Side-chain replacements in a nanobody against a bacterial nucleotidyltransferase

The target was a bacterial nucleotidyltransferase: METQISEQIETLVNKLKEKFNVRQVFIFGSQAYGKPDGESDIDLCVITDLKNKRKIDIIRDIRRELIDLISSPIDILVYTEKEFNERADLRSTLEYKILLDGTKVYG

The starting nanobody was: QLQLVESGGGLVQAGGSMRLSCAASGSFNTIETGWHRQAPGKQRELVAAIVLSSIQYDDSVKGRFTISRDNTKNTVYLQMNSLKVEDTAVYYCARKVIRGNRLYHYWGQGTQVTVSS

Computed backbone of the complex, before any changes:
């Protein structure tokens, strides 16, 4: 079980690199922030060039690629690089916490 | 429950070398394993990490420190060369694992590294 979800994450990263031309990908747990030995649900943060697409369309396309790979619910956040960096400069934001505590699995 | 035990810290002269070890009790699928450090009065900062199949270093240690892993011993190492006084800190090993649909964060208790001039 544990091996299966880890293999799914590696496959997910490879698909994001190849099919969505992403710049960075983070995995984070929004519920585990600031707690030693914490546990959390898994969230995915994708930084990409929108290329005239809406975020909701990119999220839908990513979910479609993942539907057969991941059996558990995963929240997906999508940002442009500029948008993410601007928000992450503010210490009270989720984006700041993603930079500080998230796991950069690509970029 | 995963437990992490650091070893190898101590006192070393500037310019010297030291190797830290972090043994893990338990076998889990790891997405990140690495080392953080905290100097007195400062926030804990990333030093080096193995994330899936790639390695990341803080710019201040690049070229001087090397992280490696021995999967047969379930142990992660930090080889520290060309040590500087500013490398003085408590070094913590850390590991992030995914099990089921949950993310788990584990930390060691830390080992002191002191670099004297």
């Amino acid at each position: 079980m544990e091996t299966q979800i880890s293999e799914q994450i590696e496959t997910l990263v490879n698909k994001l690199k190849e099919k969505f031309n992403v710049r960075q990908v983070f995995i984070f747990g929004s519920q585990a922030y600031g707690k030693p030995d914490g546990e959390s649900d898994i969230d995915l943060c994708v930084i990409t060039d929108l290329k005239n697409k809406r975020k909701i369309d990119i999220i839908r396309d990513i979910r479609r690629e993942l539907i057969d790979l991941i059996s558990s619910p995963i929240d997906i956040l999508v940002y442009t690089e500029k948008e993410f960096n601007e928000r992450a400069d503010l210490r009270s934001t989720l984006e700041y916490k993603i930079l500080l505590d998230g796991t950069k699995v690509y970029g | 429950q995963l437990q992490l035990v650091e070893s190898g810290g101590g006192l070393v002269q500037a310019g010297g070398s030291m190797r830290l070890s972090c043994a893990a009790s338990g076998s889990f699928n790891t997405i990140e394993t690495g080392w953080h450090r905290q100097a007195p009065g400062k926030q804990r900062e990333l030093v080096a990490a193995i994330v899936l199949s790639s390695i990341q270093y803080d710019d201040s240690v690049k070229g001087r420190f090397t992280i490696s892993r021995d999967n047969t011993k379930n142990t992660v190492y930090l080889q520290m060369n060309s040590l500087k006084v500013e490398d003085t800190a408590v070094y913590y090993c850390a590991r992030k694992v995914i099990r089921g649909n949950r993310l788990y964060h584990y930390w060691g208790q830390g080992t002191q590294v002191t670099v004297s001039s």

All structures and effects on binding described here are computed estimates, and none was measured.

Round 1 tried N101Y in the binder's CDR3, where Asn101 rested against target Ser72. Carrying N101Y, the binder was predicted to bind like the parent, meaning the best design so far. The tyrosine kept that contact and added a hydrogen bond to target Ser71, apparently too little to matter in this setting. The parent stayed.

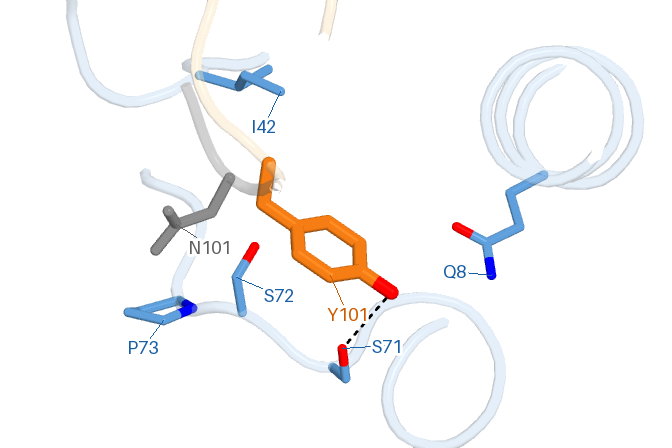
N101Y, with the old side chain in gray, the new one in orange, and target Gln8, Ile42, Ser71, Ser72 and Pro73 in blue. Here and below, any dashes link polar atoms that lie close in one sampled model; some don't hold up in repeat predictions, and the text doesn't count them.

Round 2 combined N29L+G100M+R102H. In CDR1, Asn29 lay against target Glu2 and hydrogen-bonded to its backbone. In CDR3, Gly100 had no lasting contact, while Arg102 formed a salt bridge with target Glu39. The combination greatly weakened predicted binding, and the binder could no longer be placed reliably. Losing the charge pair may have contributed, since histidine is mostly neutral, but no replacement was isolated.

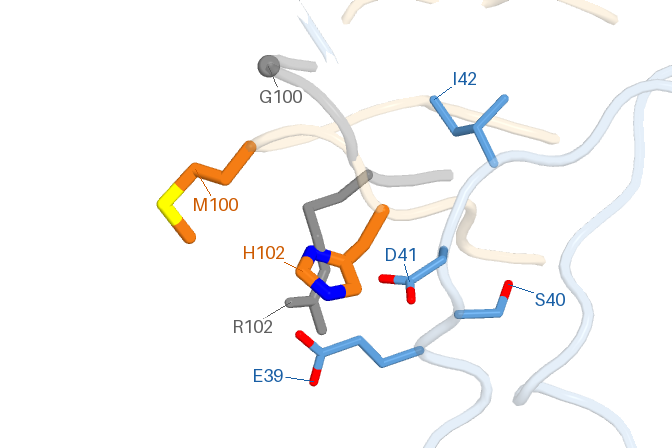
R102H and G100M, with target Glu39, Ser40, Asp41 and Ile42.

Round 3 tried N29R+I98V+R102Y, again changing the partners of target Glu2 and Glu39, along with CDR3 Ile98, which sat against target Ile5 and Ile42. If tested, this variant should come out far behind the parent. It gave no trustworthy binding geometry. A lost salt bridge, a smaller hydrophobic side chain and the new charge at position 29 were all possible causes.

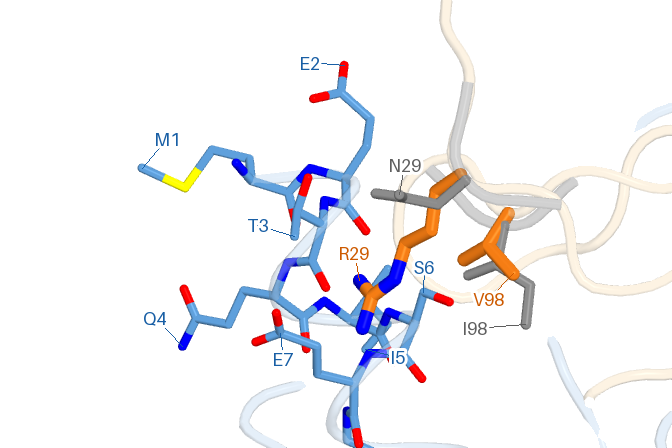
N29R and I98V laid onto the parent's pose, with target Met1 through Gln8.

Round 4 made E32M+R99I+N101G. CDR1 Glu32 touched and hydrogen-bonded to target Thr103, CDR3 Arg99 had no regular partner, and Asn101 met target Ser72. With these replacements, the binder was expected to bind about like the parent, which stayed. Met32 touched Thr103 without the hydrogen bond, Gly101 only grazed the target, and binder Lys96 lost its bond to the backbone of target Gly102. Small gains and losses may have cancelled.

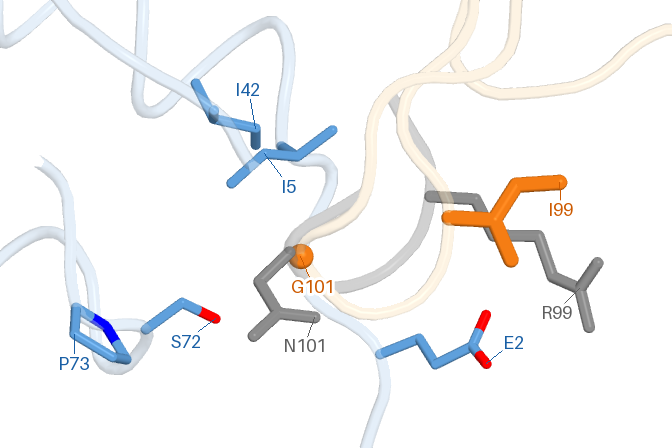
N101G and R99I, with target Glu2, Ile5, Ile42, Ser72 and Pro73.

Round 5 tried L103D in CDR3. Leu103 leaned on target Phe28 and shared a main-chain hydrogen bond with target Ser40. L103D sharply weakened modelled binding and left the binder's placement uncertain. Aspartate is short, charged and costly to strip of water, so it was probably a poor neighbour for the aromatic ring.

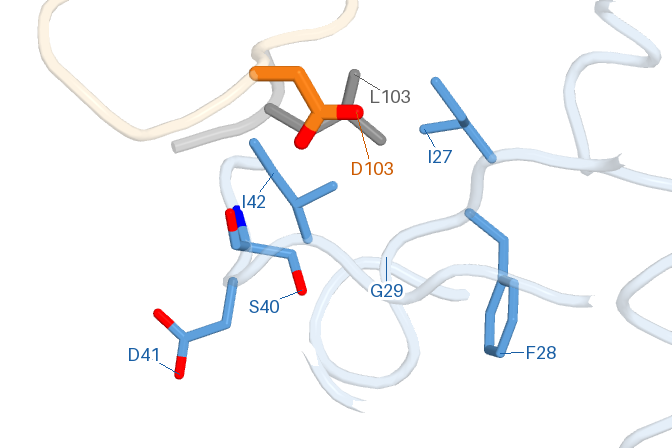
L103D laid onto the parent's pose, with target Ile27, Phe28, Ser40 and Ile42.

Round 6 made N29D, replacing the asparagine that bonded to the backbone of target Glu2. In a test, N29D should come out ahead of the parent, and it was carried forward. Asp29 lay along target Gln4, Ile5 and Ser6, hydrogen-bonding to the backbone of the latter two and to the Ser6 hydroxyl. A target helix begins there. The first turn of a helix has unpaired backbone NH groups and a partial positive charge, so the carboxylate probably acted as a cap.

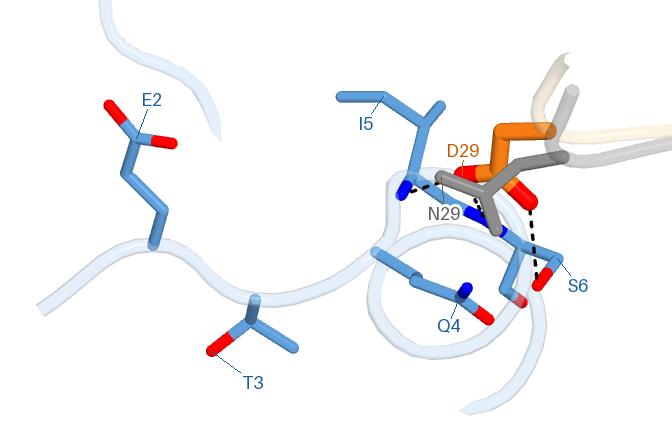
N29D, with target Glu2 through Ser6.

Round 7 returned to N101Y, with Asn101 still resting on target Ser72. Carrying it, the binder was predicted to bind better than the Asp29 parent, and the replacement was kept. Tyr101 nestled among target Ile5, Ile42, Ile70 and Ser72, hydrogen-bonded to target Gln8 and Ser71, and paired its backbone with that of Ile42. Binder Ile31 gained contacts, while binder His105 lost a main-chain bond to target Gly38. Only Asp29 distinguished this variant from that of round 1, so the cap may have positioned the helix where the ring could use it.

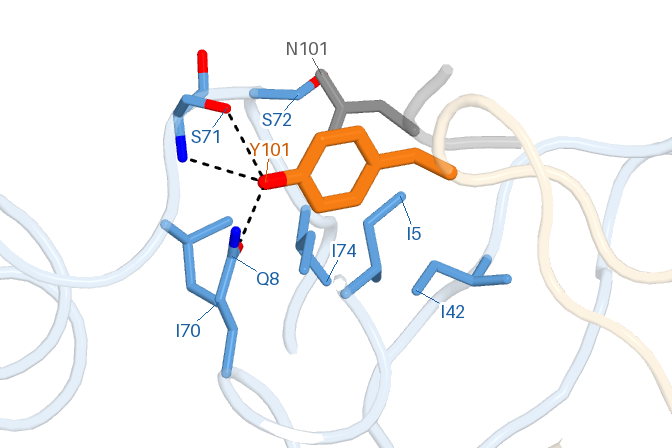
N101Y, with target Ile5, Gln8, Ile42, Ile70, Ser71 and Ser72.

Round 8 tried E32H, at the glutamate hydrogen-bonded to Thr103 on a target strand. E32H weakened predicted binding and was dropped. His32 still touched the threonine but made no hydrogen bond, and binder Ile31 shifted from target Ile9 and Val105 to Ser6. Met32 had also lacked that bond without an overall penalty, though alongside other replacements, so the rigid ring disturbing its neighbour may have mattered too.

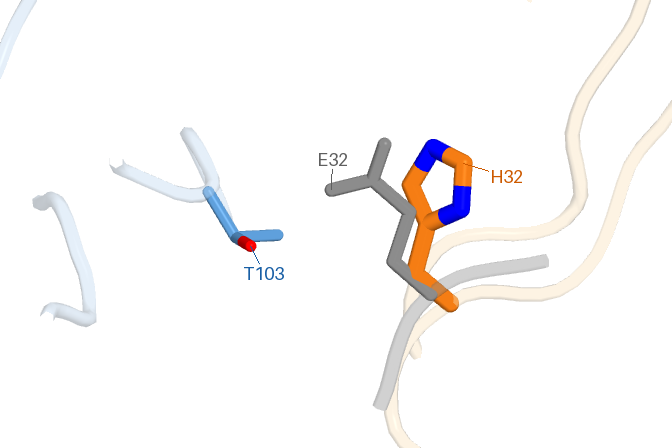
E32H, with target Thr103.

Round 9 made T33Q at a CDR1 position with no persistent target contact. If tested, T33Q should come out about level with the parent. Gln33 did not engage the target either, which probably explained the indifference, although binder Val51 regained a contact with target Thr103. Thr33 stayed.

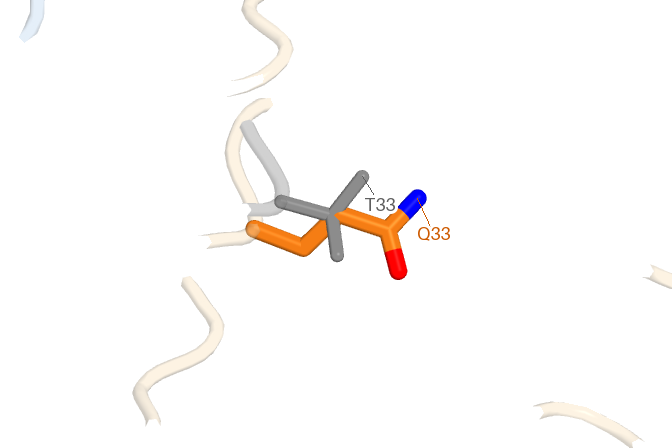
T33Q, with no target residue near enough to draw.

Round 10 tried L52I in CDR2, where Leu52 spanned Ser6 and Glu10 of the target helix and Val105 of the target strand. With L52I, the binder was expected to bind worse than the parent. Ile52 touched only the helix, at Ser6, Ile9 and Glu10. Among other shifts, binder Ile31 also left Val105, and Tyr101 lost its bond to target Gln8. Isoleucine branches closer to the backbone, which may have kept it from bridging helix and strand.

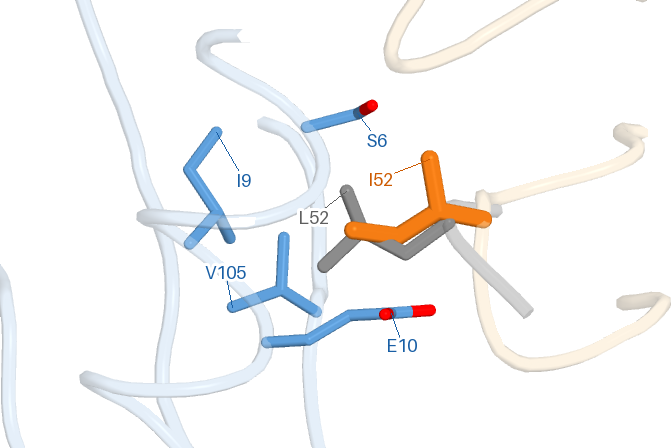
L52I, with target Ser6, Ile9, Glu10 and Val105.

Round 11 changed the same bridging leucine with L52N. This greatly weakened computed binding, and no dependable complex emerged. Asparagine resembles leucine in outline but is polar. Taken with round 10, that suggested the site needed both leucine's shape and its hydrophobic surface.

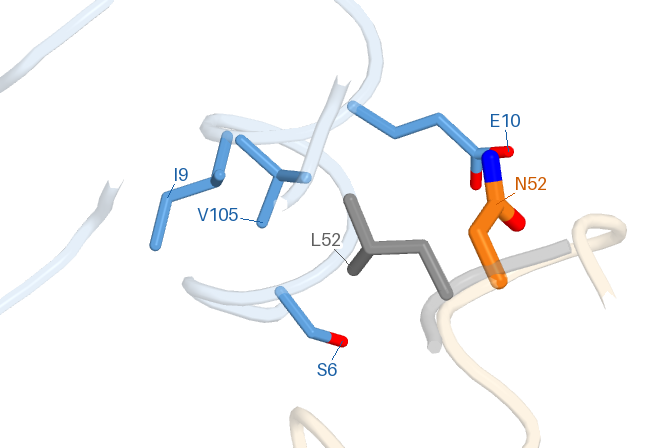
L52N laid onto the parent's pose, with target Ser6, Ile9, Glu10 and Val105.

Round 12 tried L103I, at the binder leucine beside target Phe28 and Ser40. Put to a test, L103I should be roughly level with the parent, so it was not kept. Ile103 preserved both interactions and also reached target Ile27 and Ile42. Given the aspartate result, hydrophobic character seemed more important here than branching, and the extra contacts brought no evident gain.

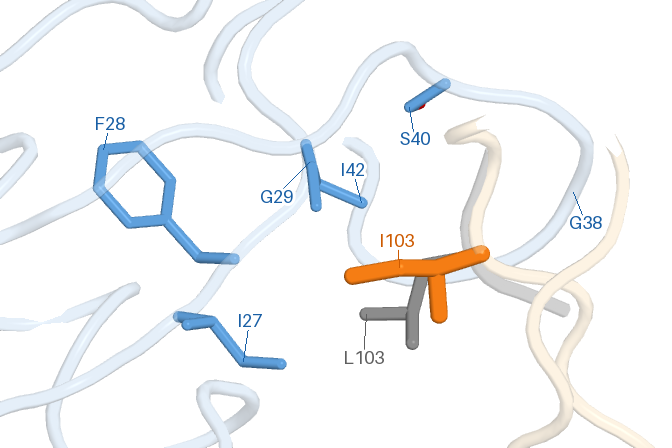
L103I, with target Ile27, Phe28, Ser40 and Ile42.

Round 13 made V51Q in CDR2, where Val51 sat against target Val105. Carrying V51Q, the binder was predicted to bind far worse than the parent. Its position on the target was too uncertain for contacts to be read. A longer, polar side chain presumably fitted badly where two valines had met.

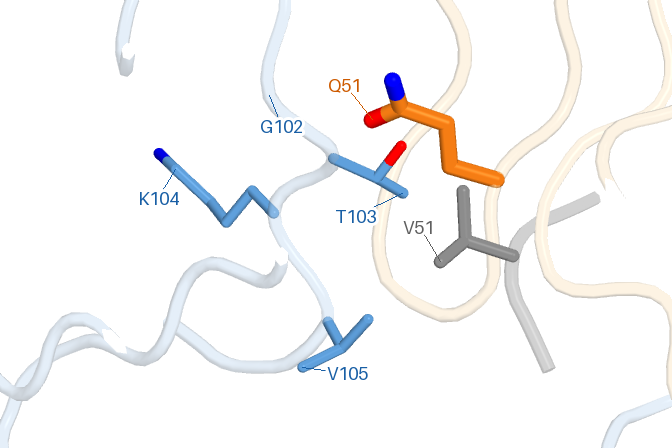
V51Q, with target Gly102 through Val105.

Round 14 tried R99I alone, at the CDR3 arginine that had no stable target partner. R99I improved predicted binding and joined the parent. Ile99 found no partner either. Binder Ile31 traded target Ile9 and Val105 for Ser6, Val51 picked up target Thr103, and Tyr101 lost its bond to target Gln8. These contacts did not explain the gain, though an effect on the loop's shape was possible.

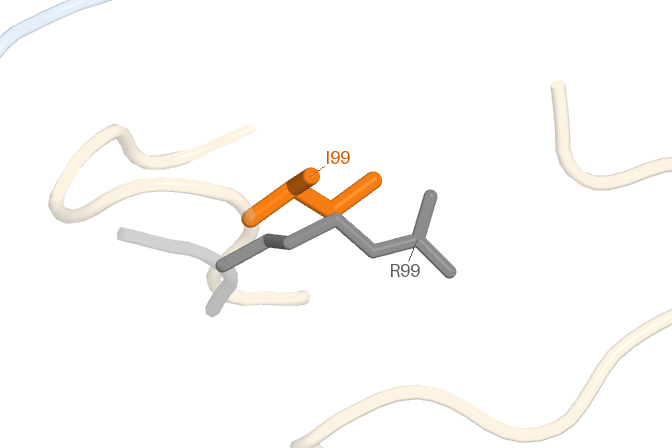
R99I, with no target residue close enough to show.

Round 15 made K96W in CDR3. Lys96 donated hydrogen bonds to target Thr103 and to the backbone of target Asp101. If tested, K96W should fall far behind the parent. Trp96 merely brushed those residues, and amid other rearrangements binder Leu103 lost its main-chain bond to target Ser40. The bulky ring probably could not stand in for an amine on a flexible arm, and seemed to unsettle the rest of the loop.

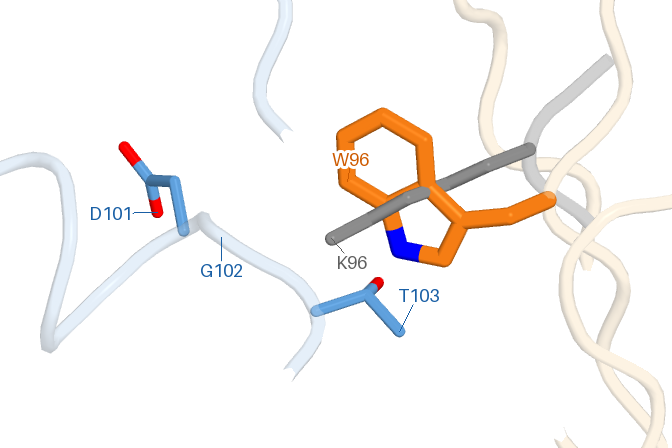
K96W, with target Asp101, Gly102 and Thr103.

Round 16 tried D29Y, at the aspartate hydrogen-bonded to target Ile5 and Ser6. D29Y weakened modelled binding by a large margin. Tyr29 lay against target Ser6 and Ile9 with none of those bonds, and binder Glu32 and Val51 lost their packing against target Thr103. An aromatic contact along the helix was apparently no substitute for capping its end.

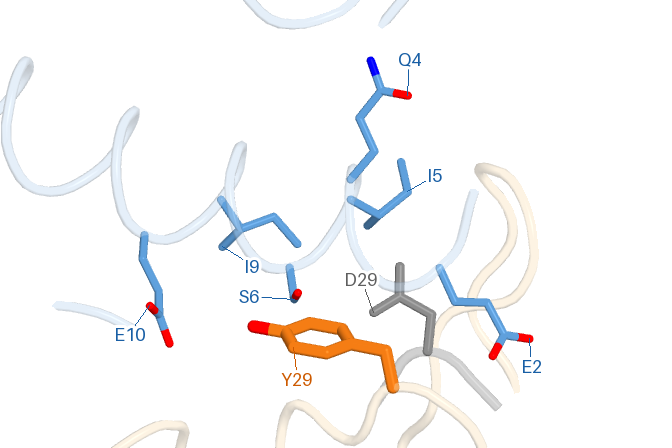
D29Y, with target Gln4, Ile5, Ser6 and Ile9.

Round 17 combined I31L+I55L+Y101G. CDR1 Ile31 touched target Ser6 and Thr103, CDR2 Ile55 had no consistent contact, and Tyr101 by now rested only on target Ile5 and Ser72. Carrying all three, the binder was expected to bind better, and it became the parent. Leu31 contacted target Ile27 and Thr103, Leu55 remained unengaged, Gly101 only skimmed the surface, and binder Ile98 gained target Ser6. A better fit at position 31 or a freer CDR3 turn could have helped, but the credit could not be assigned. The tyrosine was at least dispensable in this combination.

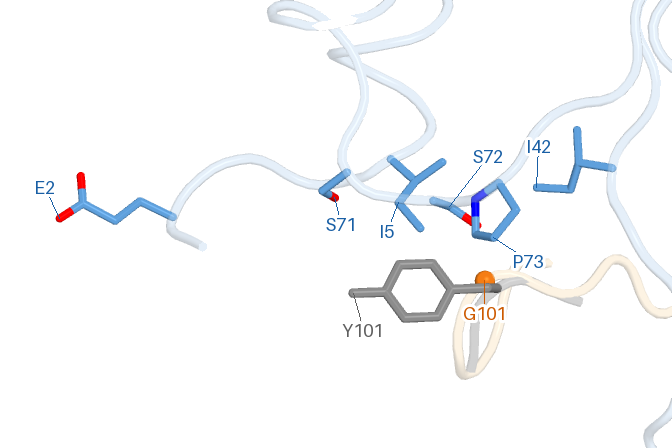
Y101G, with target Ile5, Ile42, Ser71 and Ser72.

Round 18 tried D29S, with Asp29 still bonded to the first turn of the target helix. D29S strongly weakened predicted binding. Ser29 bonded to the backbone of target Glu2, much as the original asparagine had. Binder Ser53 lost a hydrogen bond to target Glu10, and Ile98 left target Ser6. A short, neutral hydroxyl apparently could not hold the helix end as the carboxylate did.

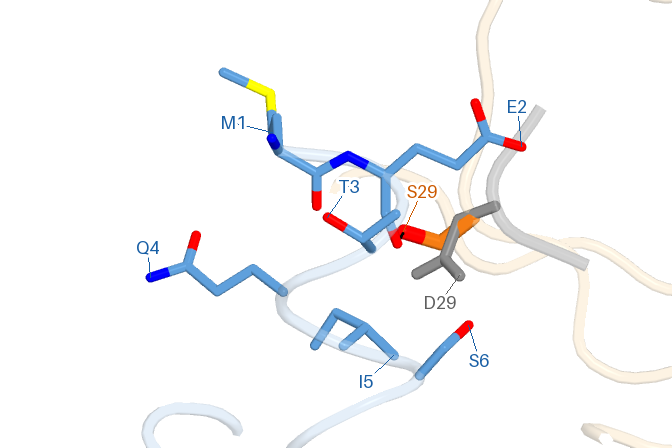
D29S, with target Met1 through Ser6.

Round 19 made D29S+G101N+Y104R. Asp29 capped the helix, Gly101 lightly touched the surface around target Ile42 and Ser72, and CDR3 Tyr104 grazed target Glu39. In a test, this variant should land far behind the parent. Arg104 formed a salt bridge with Glu39 and bonded to the backbone of target Asp37, while Asn101 made only glancing contacts and Ser29 again turned to target Glu2. Since D29S alone had been so costly, the new charge pair probably could not make up for the missing cap.

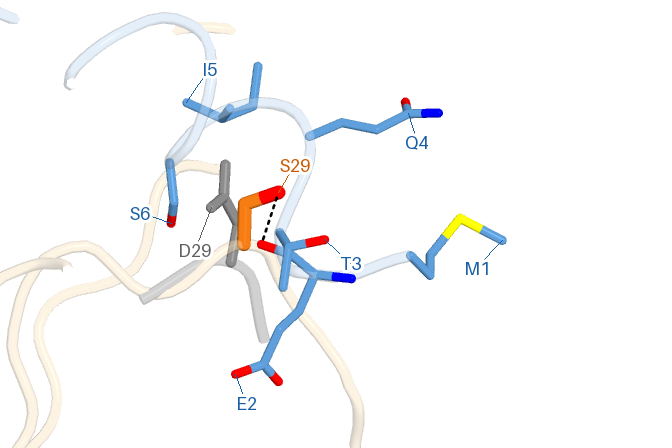
D29S in the combined variant, with target Met1 through Ser6.

The best design overall came from round 17. It carried N29D+I31L+I55L+R99I+N101G relative to the start and was predicted to bind far better, with a confidently modelled interface. Its sequence was: QLQLVESGGGLVQAGGSMRLSCAASGSFDTLETGWHRQAPGKQRELVAAIVLSSLQYDDSVKGRFTISRDNTKNTVYLQMNSLKVEDTAVYYCARKVIIGGRLYHYWGQGTQVTVSS

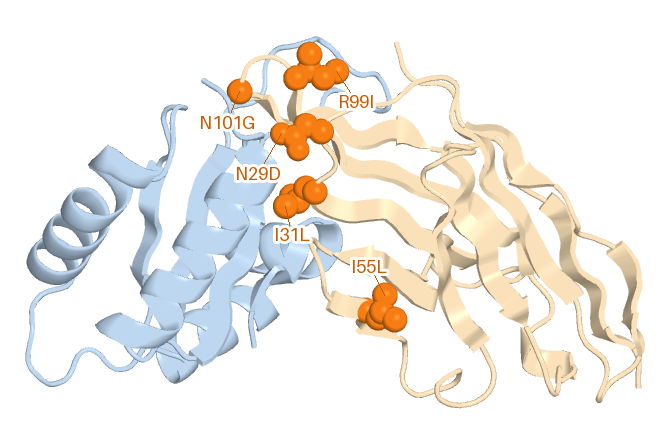
The whole final complex, with the target in pale blue, the binder in pale orange, and side chains that differ from the start as orange spheres.

For this target, the predictions favored an aspartate at binder position 29 to cap the helix at target Ile5 and Ser6. Asparagine did less well, and serine and tyrosine did far worse. Along the target strand, they favored small, hydrophobic Val51 against Thr103 and Val105, with binder Leu52 bridging across to the helix and binder Glu32 and Lys96 hydrogen-bonding to target Thr103. Binder position 103 suited leucine or isoleucine against target Phe28, with its backbone paired to target Ser40.

Binder Leu31 on target Ile27, Ile98 on target Ile5 and Ile42, and Arg102 beside target Glu39 also belonged to the favored interface, although none was varied alone. Binder Ser53, Gln56 and His105, never varied, added hydrogen bonds to target Glu10, the Lys104 backbone and Gln31, respectively. Isoleucine was preferred to arginine at binder position 99 despite lacking a direct contact, and the best choice at 101 depended on the rest of the sequence.

The predictions argued against polar or charged side chains at binder positions 51, 52 and 103, and against isoleucine at 52, histidine at 32 and a bulky aromatic at 96. They also favored keeping the helix cap over trading it for a salt bridge elsewhere.